# Mutating a minibinder against adenylate kinase

The starting design was a 91-residue minibinder that set three strands and two helices against adenylate kinase from Streptococcus thermophilus. All structures and binding outcomes here were predicted by computer, not measured.

Target sequence: MNLLIMGLPGAGKGTQAAKIVEEFGVAHISTGDMFRAAMANQTEMGRLAKSFIDKGELVPDEVTNGIVKERLAESDIAEKGFLLDGYPRTIEQAHALDETLKALDIKLDGVINIEVNPESLVERLSGRFICRSCGSTYHKVFNPTKVEGTCDVCGGHEFFQREDDKPETVKRRLDVNIAQGEPIIAHYRELGLVSDIQGNQDIDDVFADVKKAIAAIK

Starting design: QIYHLDVDANLLKDEDGKPYLRLVVTAEPAKKGPVSYTLEELVEKVRKALEDALIEFGIPSEEQIDEFVEEFRKELEANGRVAVDTVFYKN

The predicted pose of the binder on its target:
């Protein structure tokens, strides 16, 4: 079983990926692990990646795509299948993956897309606020003050949000990720490979839907 | 106490074309399950995700990683959960 997993940051993609790997025994492929392995084994692409990293330079896509190809050519992939997590990140990488899979005679069986309402992500990721007097942290939903407007620890009444915690900041960042991901998911929808999963559920209910989608893959 | 963890690290560009790493981390209490972690396991997984980003993207620095991981640990210990969206720039 050969899968991609996709979703906005904060959608619960990582938890579902770990559950898929445990349930189905597929190889979990993350880009960080691929880079570490390629460099440790001194592969052609691993040595090239190391030279960019040692100079403090961004690794070119051609090198990243080459590391993915080296990883997917390993024998454990033929035995277990895979779950790719965090790649492709661009439409160019998606096209490179298509070519790699064709060259290796590997079929991509499906793309698991964890959907969440962006507004619910903004609420969850922008709820932290901090007492100005003592630095105690709170969350509007998960950990509010016991008395509204009053710090539980010092009794102070002045609070603030870091820039990262402001709703407008979180929304702006999510909009960038939506725009970045849209061409990638559209590509796989045109191929008929996408299973959309409602991520706004308890973790076990999301995974029940993931299992149902995987079971429906021919 | 055990937790569910989700970590997403993404390389993006701002309005001026300057690259930055966006990190989204959520840690929430778990009752049981094969995909749940202790506090020390969570801290190590967050550190690994940032070290992976440093290897692949050159961001964040080791000093930035150390600072974030210490803040993450303190917040999780104090509040029993974490939900943060943050960015790192080079330098």
């Amino acid at each position: 079983m050969n899968l991609l997993i996709m979703g906005l940051p904060g959608a619960g993609k990582g938890t579902q990926a770990a559950k898929i790997v445990e349930e189905f025994g597929v190889a979990h492929i993350s880009t960080g692990d691929m880079f570490r392995a390629a460099m440790a084994n001194q592969t052609e692409m691993g040595r090239l990646a190391k030279s960019f990293i040692d100079k403090g330079e961004l690794v070119p896509d051609e090198v990243t795509n080459g590391i993915v190809k080296e990883r997917l050519a390993e024998s454990d992939i033929a035995e277990k299948g895979f779950l790719l997590d965090g790649y492709p990140r661009t439409i160019e990488q998606a096209h490179a993956l298509d070519e790699t899979l064709k060259a290796l005679d590997i079929k991509l069986d499906g793309v698991i897309n964890i959907e969440v309402n962006p507004e619910s992500l903004v609420e969850r990721l922008s709820g932290r606020f901090i007492c100005r007097s003592c630095g105690s942290t709170y969350h509007k939903v998960f950990n509010p003050t016991k008395v509204e407007g009053t710090c539980d620890v010092c009794g102070g009444h002045e609070f603030f949000q870091r820039e990262d915690d402001k709703p407008e900041t979180v929304k702006r960042r999510l909009d960038v990720n939506i725009a970045q991901g849209e061409p990638i998911i559209a590509h796989y929808r045109e191929l008929g490979l996408v299973s959309d999963i409602q991520g706004n559920q308890d973790i076990d209910d999301v995974f029940a839907d993931v299992k149902k989608a995987i079971a429906a893959i021919k | 106490q055990i937790y569910h963890l989700d970590v997403d690290a993404n390389l993006l560009k701002d309005e001026d074309g300057k690259p930055y790493l966006r990190l989204v981390v959520t840690a929430e209490p778990a009752k049981k399950g094969p995909v749940s972690y202790t506090l020390e396991e969570l801290v190590e997984k967050v550190r690994k995700a940032l070290e992976d980003a440093l290897i692949e993207f050159g961001i964040p620095s080791e000093e930035q990683i150390d600072e974030f991981v210490e803040e993450f640990r303190k917040e999780l210990e104090a509040n029993g959960r974490v939900a943060v969206d943050t960015v790192f720039y080079k330098n």

The binder's first strand brought Asp6 and Asp8 to the target's glycine-rich stretch from Pro9 to Thr15. Its other strands reached target Arg173, its first helix lay along target Thr31 to Met39, and its second helix offered glutamates to target Arg128 and Arg162. Each candidate was compared with the parent sequence, the best design up to that point.

## Glu56Arg/Lys90Ser

Binder Glu56 touched target Thr31 and Phe35 and formed a salt bridge with target Arg89, while Lys90 hydrogen-bonded to the backbone of target Gly56. The calculation favored this candidate, which became the parent sequence.

Arg56 kept the threonine and phenylalanine contacts, Ser90 made no lasting contact, and target Arg89 now paired with binder Asp8. That exchange of partners may have helped, but neither mutation could be credited alone.

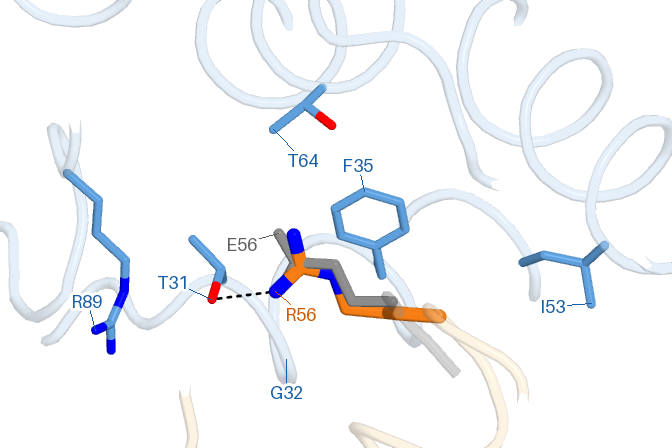
Glu56Arg near target Thr31, Phe35 and Arg89, with the old side chain gray, the new one orange and target residues blue. Each close-up shows one of several predicted models, with close polar atoms joined by dashes; the text counts only contacts that most of the models share.

## Arg22Gln

On the binder's second strand, Arg22 lay against target Arg173, hydrogen-bonding to its backbone and to target Asn177. Predicted affinity was slightly higher with glutamine, and the mutation was carried forward.

Gln22 retained only the bond to the asparagine. A neutral amide plausibly supplied that bond without holding two positive charges together.

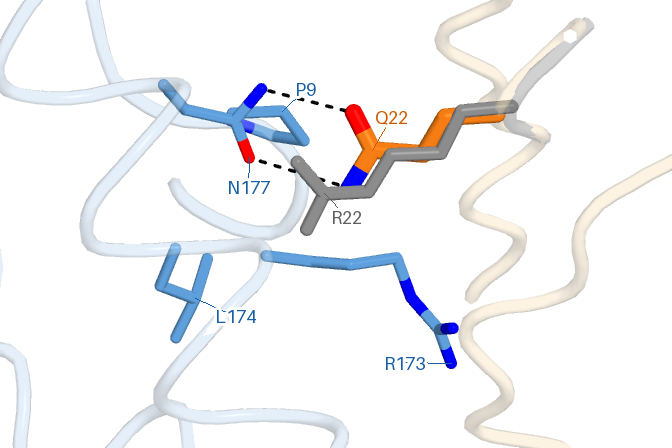
Arg22Gln beside target Arg173 and Asn177.

## Pro34Leu/Glu75Asp

Binder Pro34, in a loop, rested on target Glu22, and Glu75, on the second helix, paired with target Arg128. Predicted affinity hardly moved, so the parent sequence stayed.

Leu34 only grazed its neighbor. The shorter Asp75 preserved the salt bridge and added a hydrogen bond to target Thr137, suggesting that either acid fitted.

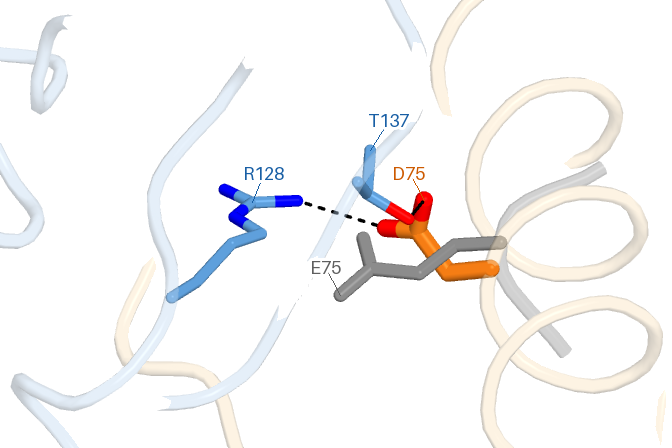
Glu75Asp with target Arg128 and Thr137.

## His4Asp/Arg81Lys

The binder's first-strand His4 leaned on target Ile203, and its loop residue Arg81 on target Phe142. The calculation had no preference, and the pair was dropped.

Both replacements maintained those contacts, perhaps explaining the tie, and Asp4 also reached target Thr15.

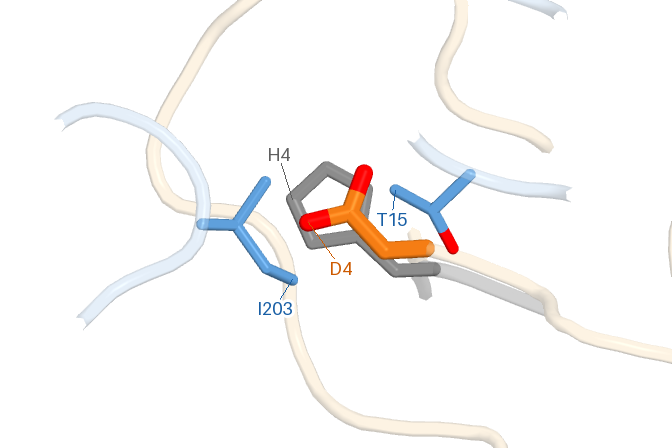
His4Asp near target Thr15 and Ile203.

## His4Asp/Arg56Glu

Binder His4, beside target Ile203, was next mutated along with Arg56, which touched target Thr31 and Phe35. Predicted binding was about the same, and neither mutation was kept.

Those contacts survived, and Glu56 regained its salt bridge to target Arg89. Binder Ala9 and Asn10 lost hydrogen bonds to that arginine, possibly cancelling the benefit.

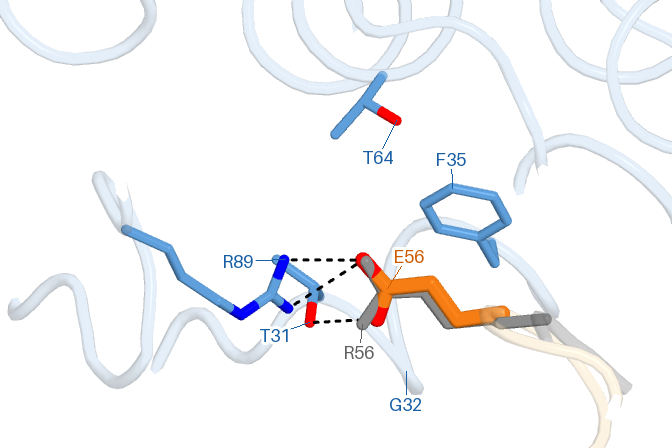
Arg56Glu among target Thr31, Phe35 and Arg89.

## Leu12Tyr/Asp52Glu

Binder Leu12 contacted target Val176, while Asp52 sat by target Gly32 and Asp33 and paired with target Arg36. This candidate was predicted to bind much like the parent sequence and was set aside.

The larger, polar tyrosine added target Gln180 and a hydrogen bond to target Asn177, but Glu52 lost the salt bridge. The strand may have gained what the helix surrendered.

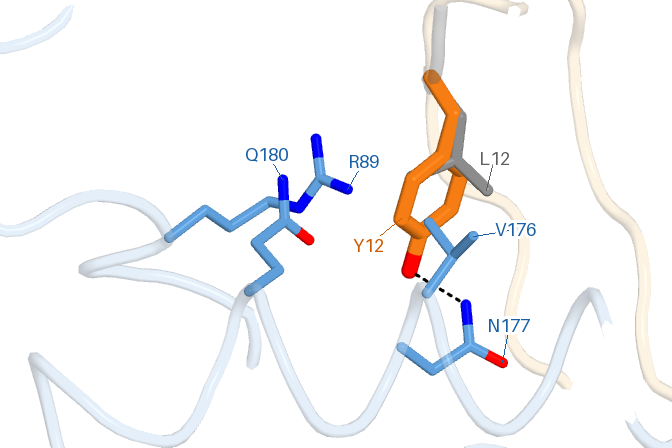
Leu12Tyr beside target Val176, Asn177 and Gln180.

## Leu54Ala/Arg56Glu

On the binder's first helix, Leu54 had no regular target partner, whereas Arg56 met target Thr31 and Phe35. The calculation neither favored nor disfavored the pair, leaving the parent sequence in place.

Ala54 stayed out of contact. Glu56 again paired with target Arg89, apparently at the expense of the first strand's hydrogen bonds.

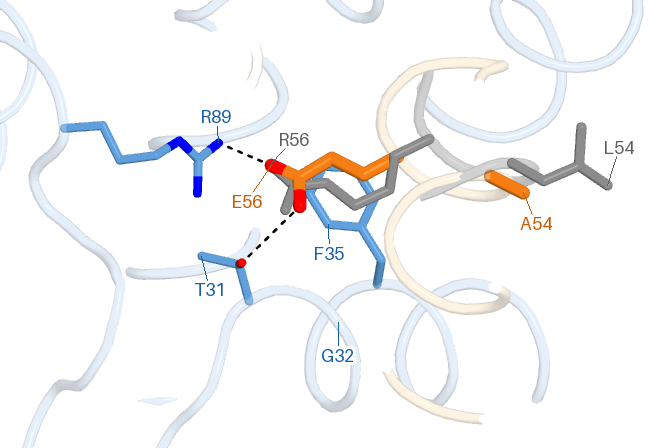
Leu54Ala/Arg56Glu with target Thr31, Phe35 and Arg89.

## Arg56Gln

This mutation removed the charge from binder Arg56, next to target Thr31 and Phe35. It left predicted affinity essentially unchanged and was not adopted.

Glutamine still hydrogen-bonded to the threonine and lay against the phenylalanine, suggesting that reach and hydrogen bonding mattered more than charge.

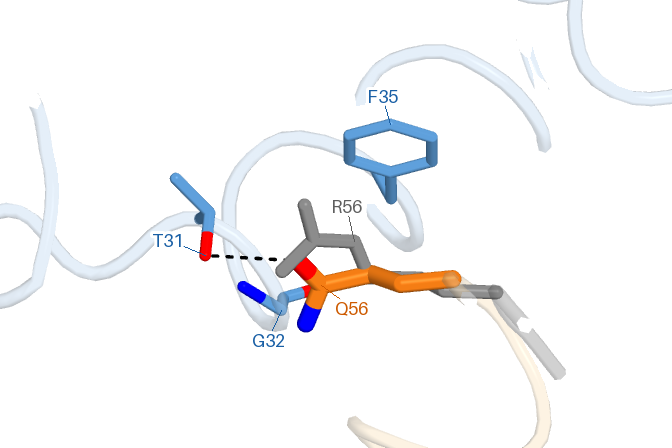
Arg56Gln near target Thr31, Gly32 and Phe35.

## Leu5Tyr/Glu75Trp

Binder Leu5 brushed target Thr15, and Glu75 held its salt bridge to target Arg128. Together the mutations were predicted to impair binding, and they were discarded.

Tyr5 made a backbone hydrogen bond to the threonine. Trp75 lay against target Arg128 and Thr137 but offered no negative charge. Losing the salt bridge, which aspartate had preserved, was a likely cause, although the tyrosine could have contributed.

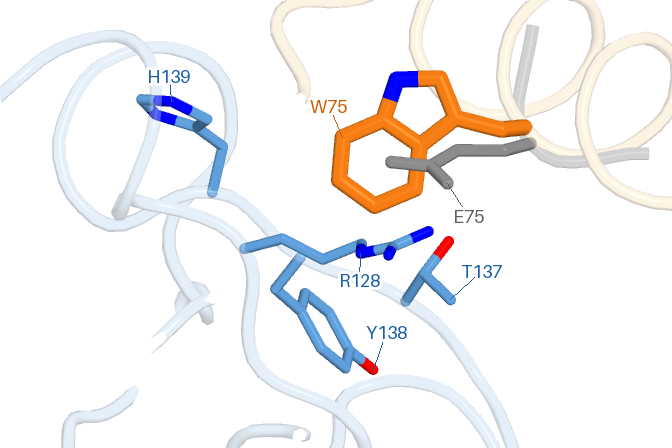
Glu75Trp beside target Arg128 and Thr137.

## Thr86His

On the binder's third strand, Thr86 made only glancing contact with target Asp164. Predicted affinity stayed level with histidine, so threonine remained.

His86 found no stable partner, suggesting that this side chain contributed little.

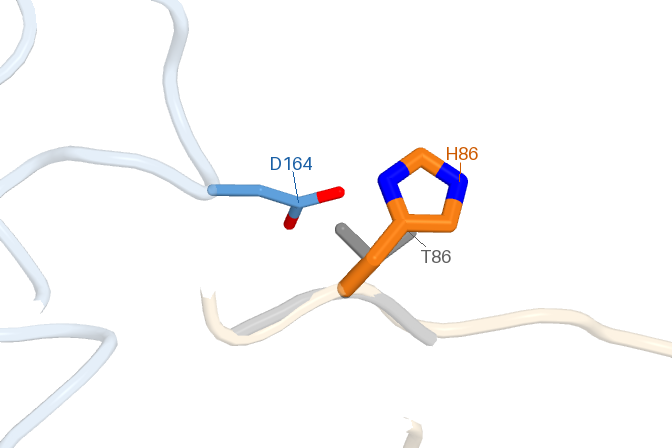
Thr86His near target Asp164.

## Lys48Glu/Arg56Glu

Two charges on the binder's first helix were reversed. Lys48 had paired with target Asp33 while close to target Arg36, and Arg56 had touched target Thr31 and Phe35. The calculation was indifferent, and the parent sequence stood.

Glu48 paired with target Arg36 instead, and Glu56 with target Arg89. With both charges nearby on the target, position 48 could apparently find a partner either way.

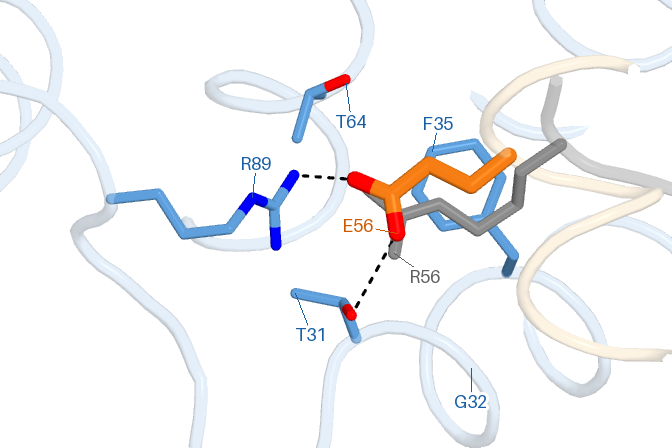
Arg56Glu beside target Thr31, Phe35 and Arg89.

## Leu54Lys/Asp66Glu

Neither Leu54 nor Asp66, one on each binder helix, consistently touched the target. Predicted binding was much the same, and the candidate was passed over.

The new side chains also stayed clear of the target, which probably explained the result.

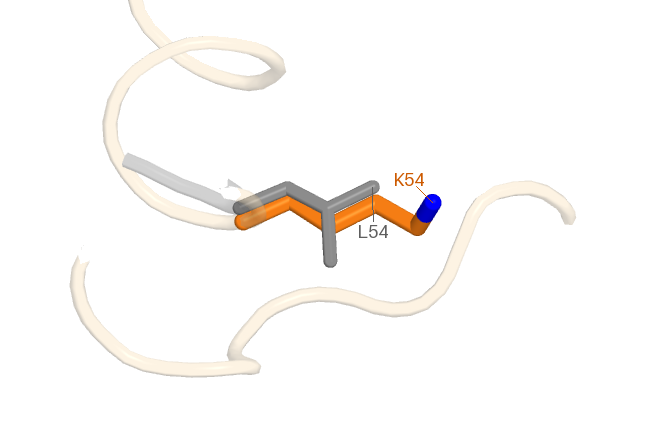
Leu54Lys, with no target residue close enough to be drawn.

## Ser36Ala/Arg56Gln/Val87Ala

Binder Ser36 occupied a loop without a target partner, Arg56 met target Thr31 and Phe35, and Val87 leaned on target Arg173. Predicted affinity was higher, and this candidate became the parent sequence.

Ala36 remained out of contact, and Gln56 kept both neighbors. Ala87 formed a backbone hydrogen bond to target Asp164, while binder Ala83 and Val84 settled against target Arg124 and Arg128, respectively. A smaller side chain may have let the third strand sit closer. Arg56Gln alone had been neutral, but neither alanine was tested separately.

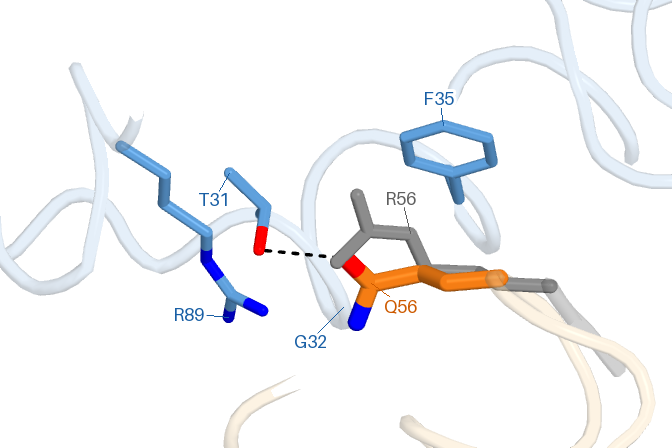
Arg56Gln with target Thr31, Phe35 and Arg89.

## Gln22Arg/Phe57Ile

Binder Gln22 hydrogen-bonded to target Asn177, and Phe57, on the first helix, rested against target Arg89. The calculation disfavored the pair, and it was dropped.

Arg22 recovered its old contacts, again placing a positive charge beside target Arg173, while Ile57 merely grazed target Leu58. Binder Asp6 also lost its hydrogen bonds to target Thr15. Repulsion fitted the earlier result at position 22, though poorer packing could have shared the blame.

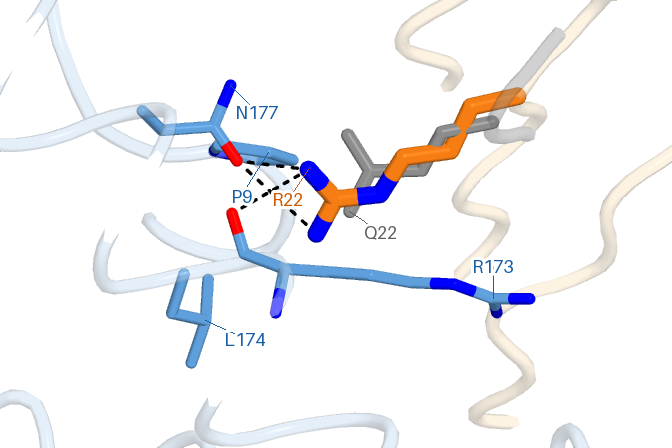
Gln22Arg next to target Arg173 and Asn177.

## Asp6Asn/Gln22Phe/Val24Trp

Binder Asp6 hydrogen-bonded to target Gly14 and Thr15, Gln22 bonded to target Asn177, and Val24 nestled against target Pro9 and Leu125. Predicted affinity was far lower, and the parent sequence was retained.

Asn6 kept the hydrogen bonds, Phe22 traded its bond for broader packing, and Trp24 added target Gly10. Meanwhile, the third strand lost backbone bonds to target Arg173 and Asp164. The bulky rings may have displaced that strand, and a neutral amide may have suited the target's backbone NH groups less than a carboxylate. These effects could not be separated.

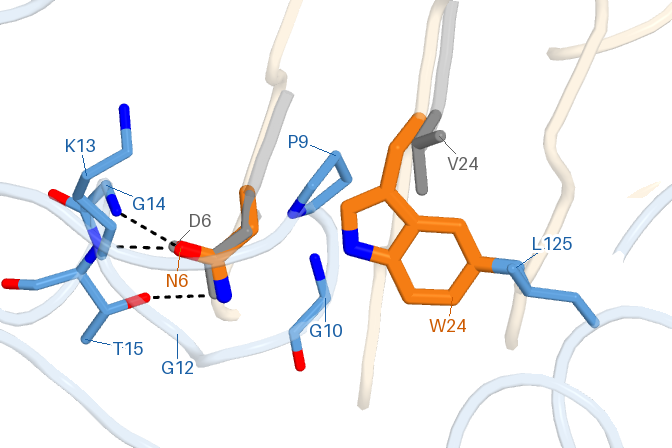
Asp6Asn/Val24Trp near target Pro9, Gly14, Thr15 and Leu125.

## Asp66Glu/Thr86Val/Asn91Gln

Of these binder residues, only Thr86 reached the target, lightly touching its Asp164 and Arg173. No real change in binding was predicted, and none of the mutations was kept.

Val86 rested against target Asp164, evidently to little effect, and the other two remained without partners.

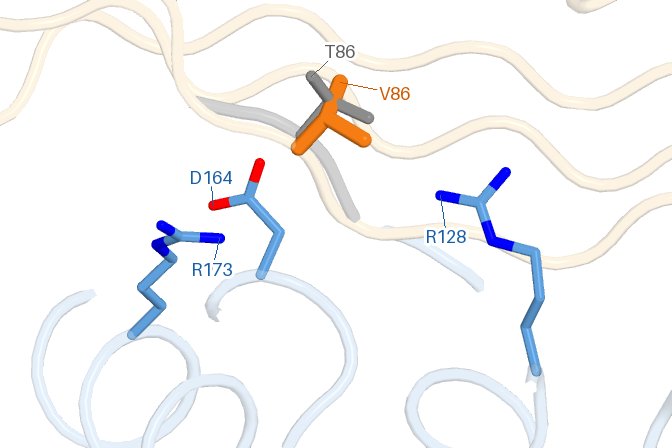
Thr86Val among target Arg128, Asp164 and Arg173.

## His4Asp/Ala27Val/Ala83Asp

Across the binder's three strands, His4 touched target Ile203, Ala27 had no lasting contact, and Ala83 touched target Arg124. The calculation rated the candidate level with the parent sequence, which stayed.

Asp4 added target Thr15, Val27 stayed clear, and Asp83 formed a salt bridge with target Arg124. Binder Asp6, however, lost its bonds to target Thr15, perhaps offsetting the gain.

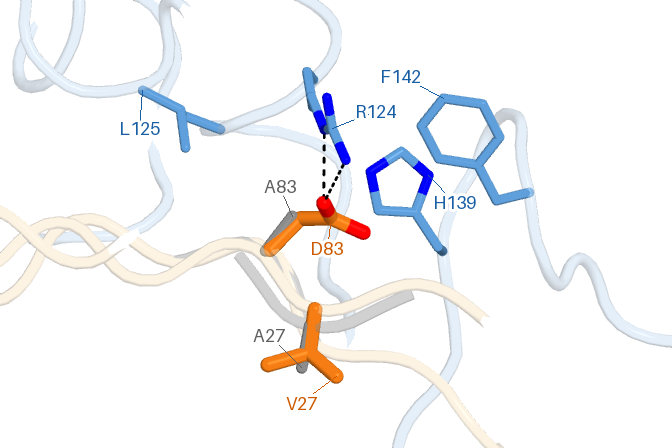
Ala27Val/Ala83Asp with target Arg124, Leu125 and Phe142.

## Phe57Met

Binder Phe57 lay against target Arg89. Methionine gave about the same predicted affinity and was not adopted.

Met57 contacted target Leu58 instead, so its flexible, nonpolar chain seemed to exchange one useful contact for another.

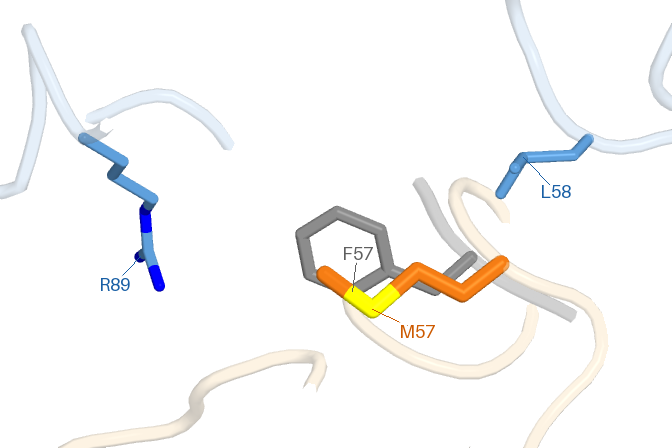
Phe57Met near target Leu58 and Arg89.

## Arg22Gln/Ser36Ala/Glu56Gln/Val87Ala/Lys90Ser

The best design overall carried these five mutations. Its predicted affinity was far higher than that of the starting design, and its interface was modelled with confidence.

Final design: QIYHLDVDANLLKDEDGKPYLQLVVTAEPAKKGPVAYTLEELVEKVRKALEDALIQFGIPSEEQIDEFVEEFRKELEANGRVAVDTAFYSN

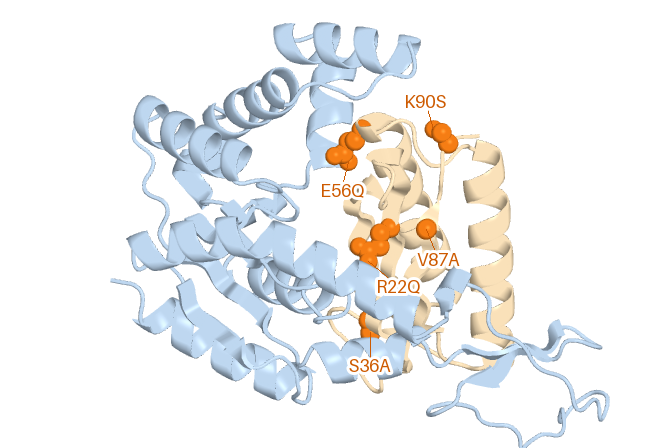
The final complex, with the target pale blue, the binder pale orange and side chains that differ from the start as orange spheres.

What, then, did this target want? The predictions favored a binder that met its basic residues with acids: Asp8 at target Lys13, Glu71 at target Arg162, Asp85 at target Arg173, and either acid at position 75 for target Arg128. The favored designs also kept Asp6 against the target's glycine-rich stretch and a compact Val24 against target Pro9 and Leu125. None of these positions was mutated alone, and binder positions 8, 71 and 85 were never varied.

The predictions leaned slightly toward a neutral amide at binder position 22 and, less certainly, toward a small residue at 87. They accepted long polar side chains of any charge at 56, and phenylalanine or methionine at 57. They disfavored combinations that put arginine beside target Arg173, replaced the acid at 75 with a bulky ring, or neutralized Asp6 while crowding positions 22 and 24 with aromatics.